The target is bacterial ferrous iron transport protein A: MSRYRYFPLISAPPERKLRIVEVLGGHGLRKRLFDLGFHKGDEIILDARGLLRGPILVRSVSSDTVVAIGRGIAQKIMVEIISDEE

The starting binder is a nanobody: QVQLVESGGGSVQAGGSLRLSCAASGSISSLIAMGWFRQAPGKEREGVAALVVITGYRYYANSVKGRFTVSLDNAKNTVYLQMNSLKPEDTALYYCAAATGLVVNLGSAGSYAYWGQGTQVTVSA

The target site spans a strand (Val66 to Ala68), helical residues (Leu33, Leu36, Ile73) and a loop (Arg49 to Pro55). The nanobody's CDR3 pairs with the strand through backbone hydrogen bonds, while CDR2 lies against the loop. Numbering is sequential along each chain, not an antibody scheme. All structures and binding outcomes here are computed, not measured. Each candidate modifies the incumbent, the best design so far, and is compared with it.

## Candidate 1

Tyr57Ile/Val104Ala is predicted to diminish binding sharply. In the incumbent, Tyr57 rests against target Arg49, Leu57 and Val66, and Val104 pairs backbones with target Ala68. The candidate cannot be placed reliably. Lost aromatic surface or a weaker strand preference could be responsible.

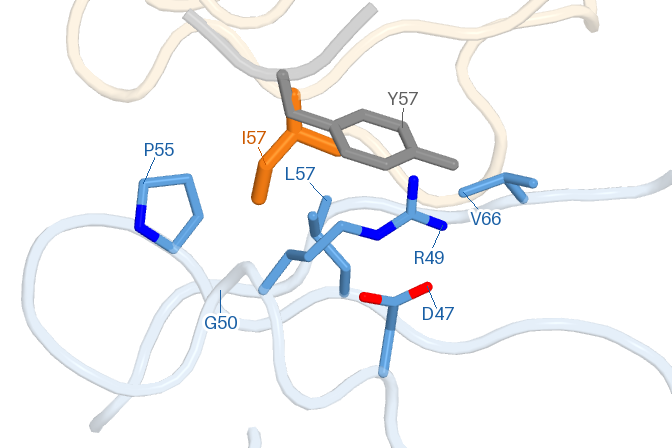
Tyr57Ile is overlaid on the earlier pose near target Arg49, Leu57 and Val66, with the old side chain gray, the new orange and target residues blue. Each close-up shows one of several predicted models, with close polar atoms joined by dashes; the text counts only contacts that most of the models share.

## Candidate 2

Ile32Phe greatly diminishes predicted binding. Ile32, in CDR1, only grazes target Pro55, and with no dependable model of the new complex, the contacts do not explain the loss.

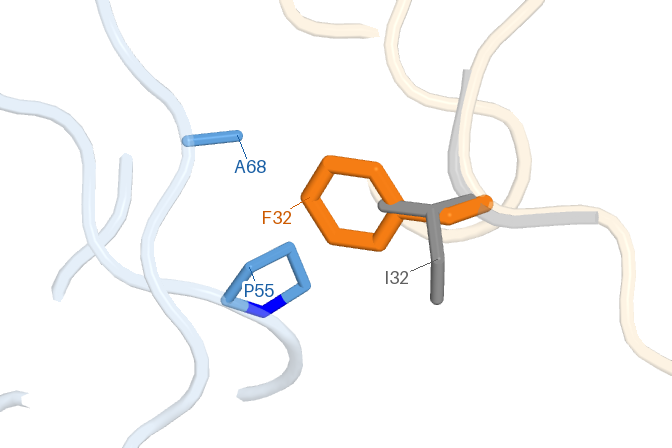
Ile32Phe is overlaid on the earlier pose beside target Pro55 and Ala68.

## Candidate 3

With Asn105Arg/Leu106Tyr, binding is predicted to diminish steeply. Asn105 hydrogen-bonds to the backbone of target Leu36, while Leu106 both touches target Val66 and pairs backbones with it. The bulkier replacements may disturb this pairing, though no reliable pose emerges to show it.

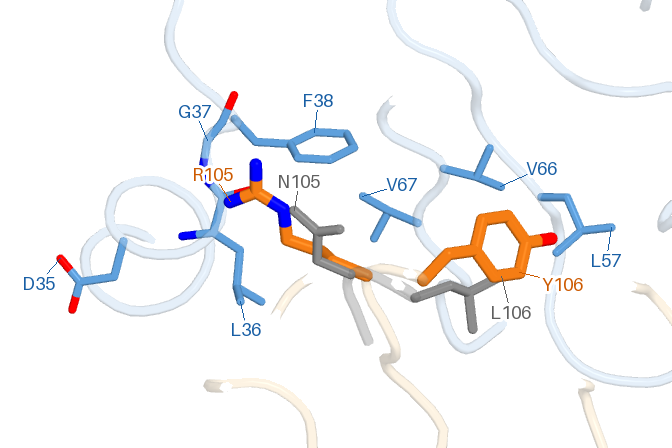
Asn105Arg/Leu106Tyr is overlaid on the earlier pose near target Leu36, Val66 and Val67.

## Candidate 4

Leu102Gln/Asn105Ala is predicted to boost binding and becomes the incumbent. Gln102 keeps the backbone hydrogen bond to target Gly70 and leans on that glycine instead of Ile73. Ala105 gives up a hydrogen bond to target Leu36 and contact with Val67, but packs against Leu36. Binder Val103 loses touch with target Leu36 and Ile69. A methyl group may suit the nonpolar leucine, but neither substitution can be credited alone.

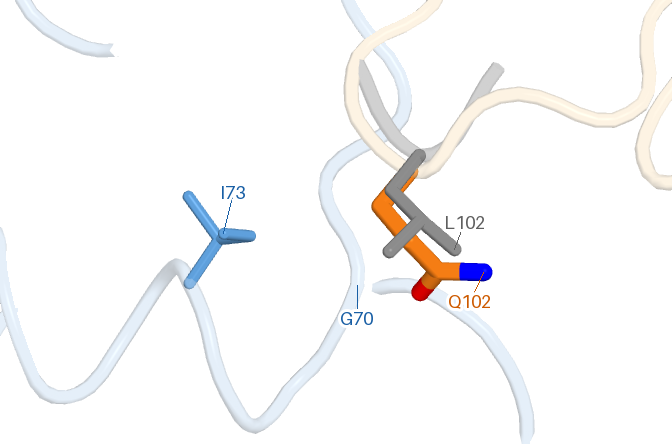
Leu102Gln is shown with target Gly70 and Ile73.

## Candidate 5

Val104Pro/Ala105Phe is expected to diminish binding severely, and yields no trustworthy pose. Proline lacks an amide hydrogen, so it probably disrupts the backbone pairing between Val104 and target Ala68. Phenylalanine may also crowd target Leu36, where alanine fits.

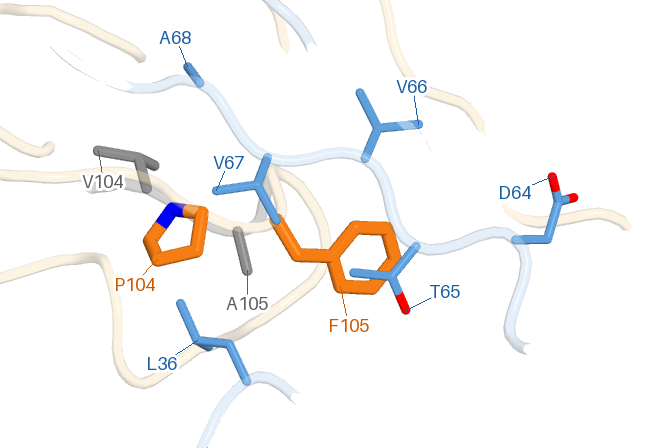
Val104Pro/Ala105Phe is overlaid on the earlier pose near target Leu36, Val67 and Ala68.

## Candidate 6

Thr55Asn boosts predicted binding and is carried forward. The CDR2 threonine merely brushes target Arg53, whereas asparagine hydrogen-bonds to that residue's backbone. Its amide plausibly reaches a partner that the shorter hydroxyl-bearing side chain cannot.

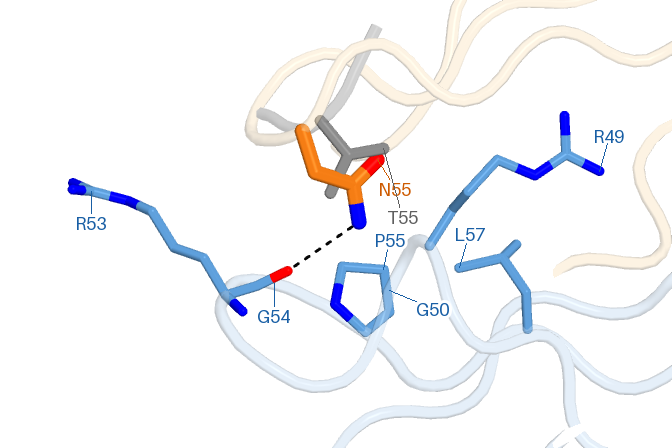
Thr55Asn is shown with target Arg53, Gly54 and Pro55.

## Candidate 7

For Tyr57Lys/Tyr59Lys, the prediction is greatly diminished binding. Lys57 forms a salt bridge with target Asp47 but sits near the like-charged Arg49, and the tyrosines' packing against target Val66 largely disappears. Binder Asn55 also loses its hydrogen bond. The ion pair apparently cannot repay the repulsion and lost packing.

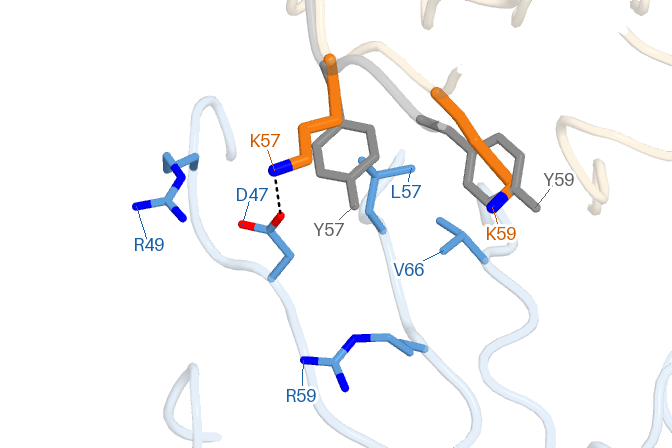
Tyr57Lys/Tyr59Lys is shown with target Asp47, Arg49 and Val66.

## Candidate 8

Gly101Asp/Val103Leu is predicted to boost binding and takes over as incumbent. Where glycine has no stable contact, Asp101 forms a salt bridge with target Arg32. Leu103 keeps valine's packing against target Arg32 and Leu33 and reaches Leu36 and Ile69, giving up Ile73 and a backbone hydrogen bond to Arg32. Charge pairing and fuller coverage of the hydrophobic patch may both contribute.

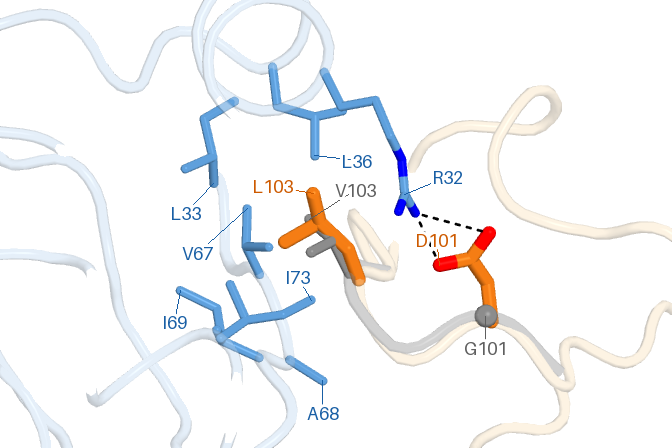
Gly101Asp/Val103Leu is shown with target Arg32, Leu33, Leu36 and Ile69.

## Candidate 9

Ser30Gly leaves predicted binding essentially unchanged, so the incumbent stays. Neither residue makes lasting contact from this CDR1 position, and a new hydrogen bond from binder Asn55 to the backbone of target Pro55 brings no evident benefit.

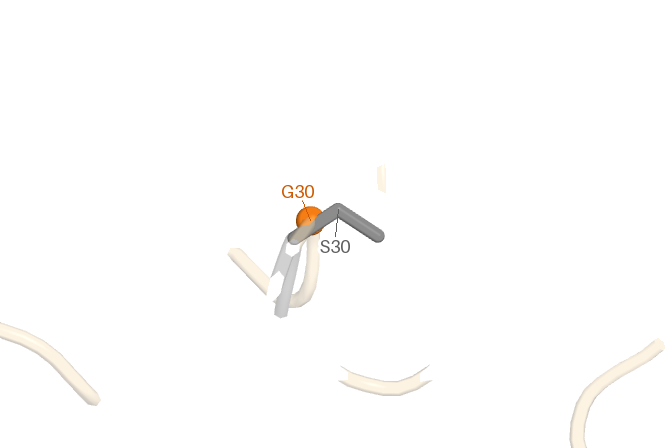
Ser30Gly is shown with no target residue close enough to draw.

## Candidate 10

Ile32Phe/Ile54Glu is predicted to have little effect on binding and is not retained. Phe32 spreads across target Pro55, Ala68, Ile69 and Gly70, while position 54 shifts from target Arg53 to Gly54 and Pro55. Binder Asn55 switches its hydrogen bond from target Arg53 to Pro55, and binder Leu106 its packing from target Val66 to Ala68. Gains and losses may cancel. Phe32, damaging in the starting design, is tolerated in this context.

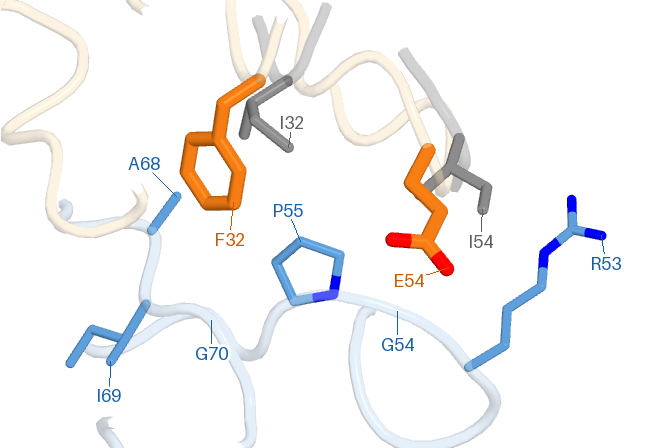
Ile32Phe/Ile54Glu is shown with target Gly54, Pro55, Ala68 and Ile69.

## Candidate 11

With Ile54Asp, modelled binding holds about level and the incumbent remains. Packing against target Arg53 gives way to a backbone hydrogen bond with it and contact with Gly54. No salt bridge appears, which may explain why the charge adds little.

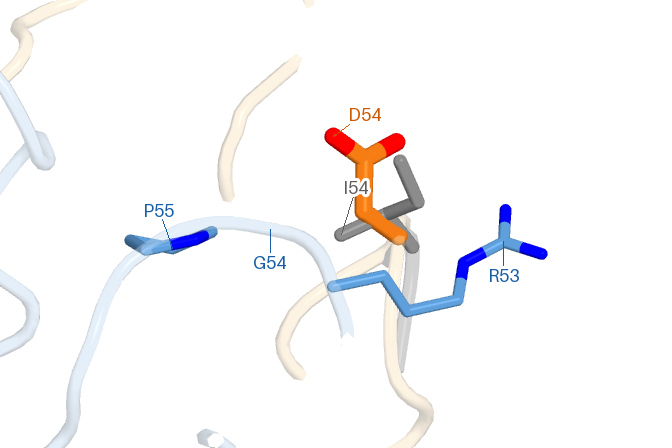
Ile54Asp is shown with target Arg53, Gly54 and Pro55.

## Candidate 12

Leu103Lys/Ser111Gln is predicted to diminish binding drastically. The nanobody adopts a different pose, in which Lys103 leaves target Arg32, Leu33 and Ile69, hydrogen-bonds to the Leu36 backbone and lies against Leu36, Thr65 and Val67. Gln111 loses serine's faint contact with target Leu36. The cost of burying a charge in the hydrophobic patch is a likely cause.

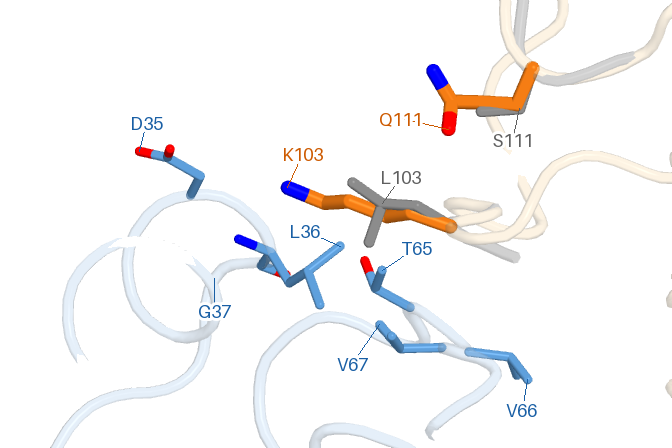
Leu103Lys/Ser111Gln is shown near target Leu36, Thr65 and Val67, with the old binder overlaid on the new pose.

## Candidate 13

Leu103Ile/Leu106Phe diminishes computed binding. Ile103 trades target Leu36 and Ile69 for Ile73, resembling the earlier valine, which also branches close to the backbone. Phe106 touches target Leu57, Val66 and Ala68 but loses the backbone hydrogen bond to Val66. Broader side-chain contact seemingly fails to offset these losses.

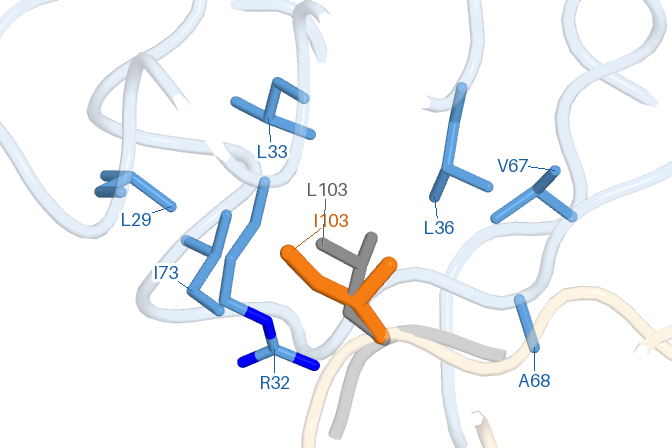
Leu103Ile is shown with target Arg32, Leu33, Leu36 and Ile73.

## Candidate 14

Under Val52Ala/Tyr57Leu, binding is predicted to diminish sharply. Ala52 scarcely reaches target Pro55, on which valine rests. The binder's new Leu57 keeps contact with target Arg49 and Leu57 but loses Asp47 and Val66. Shrinking both side chains may leave CDR2 underpacked.

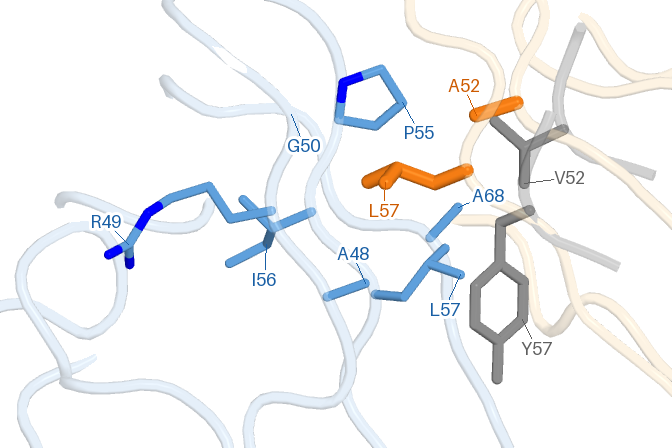
Val52Ala/Tyr57Leu is shown with target Arg49, Pro55 and Leu57.

## Candidate 15

Ile32Phe/Tyr57Leu makes little difference to predicted binding and is not adopted. Phe32 again covers target Pro55 and Ala68 through Gly70. Binder Leu57 loses target Asp47 and Val66 but adds Gly50 and Ile56. Tyrosine is thus replaceable here, perhaps because Val52 remains or because Phe32 compensates.

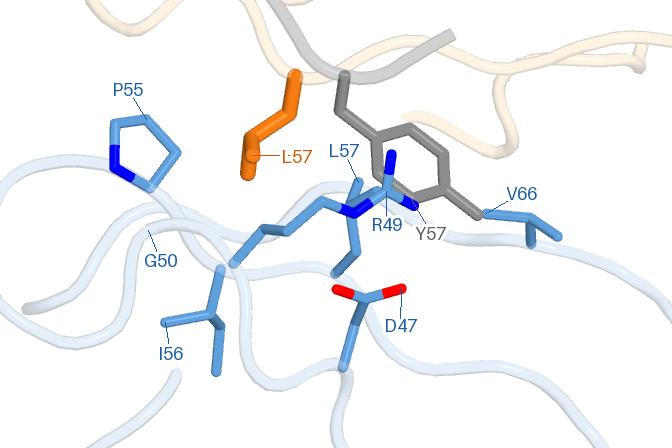
Tyr57Leu is shown with target Arg49, Gly50, Ile56 and Leu57.

## Candidate 16

Tyr59Arg is predicted to diminish binding. Arginine keeps the contact with target Val66 and adds a salt bridge to target Asp64 and a hydrogen bond to its backbone. Binder Asn62 also bonds to that aspartate. These gains do not explain the decline, although stripping water from charged groups can be costly.

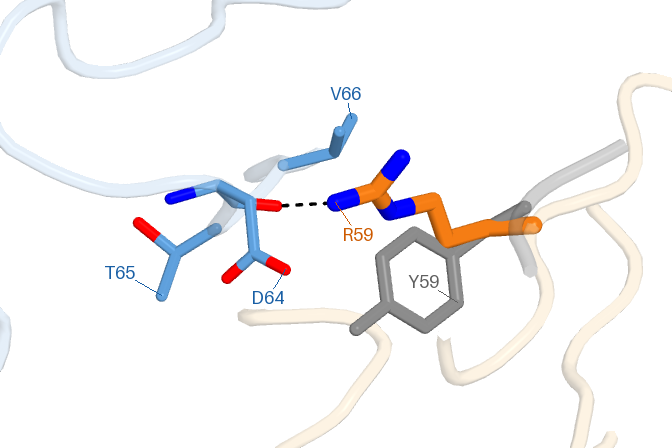
Tyr59Arg is shown with target Asp64, Thr65 and Val66.

## What the target favors

The best design is candidate 8, which carries Thr55Asn/Gly101Asp/Leu102Gln/Val103Leu/Asn105Ala: QVQLVESGGGSVQAGGSLRLSCAASGSISSLIAMGWFRQAPGKEREGVAALVVINGYRYYANSVKGRFTVSLDNAKNTVYLQMNSLKPEDTALYYCAAATDQLVALGSAGSYAYWGQGTQVTVSA

Its interface is modelled with confidence, and its predicted binding is far better than that of the starting nanobody.

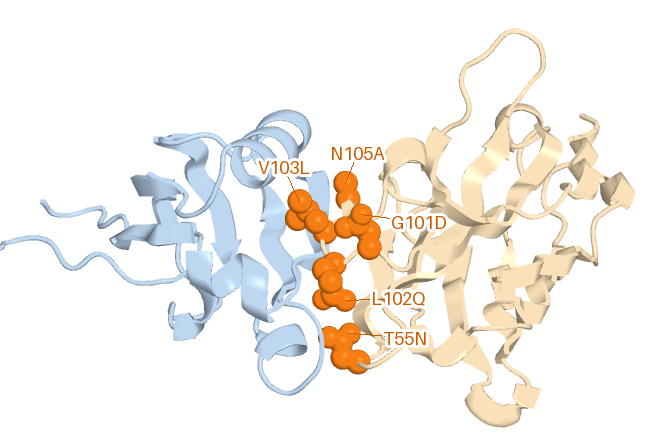
The final complex is shown with the target pale blue, the binder pale orange and side chains that differ from the start as orange spheres.

The predictions favor a CDR3 whose positions 102, 104 and 106 pair backbones with target Gly70, Ala68 and Val66. Around that pairing, they prefer an acid at 101 facing target Arg32 together with leucine at 103 in the hydrophobic patch, and glutamine at 102 together with a small alanine at 105. In CDR2, they favor Val52 against target Pro55, Asn55 bonding to the target loop's backbone, and tyrosines at 57 and 59 over target Val66. Binder positions 30 and 54 appear tolerant, while phenylalanine at 32 depends on context.

The predictions disfavor positive charge at binder position 59. From combined substitutions only, they also warn against lysine at 57 or 103, proline or alanine at 104, bulky residues at 105 and 106, and shrinking 52 and 57 together. An added salt bridge is no guarantee of better predicted binding, especially where it replaces aromatic packing.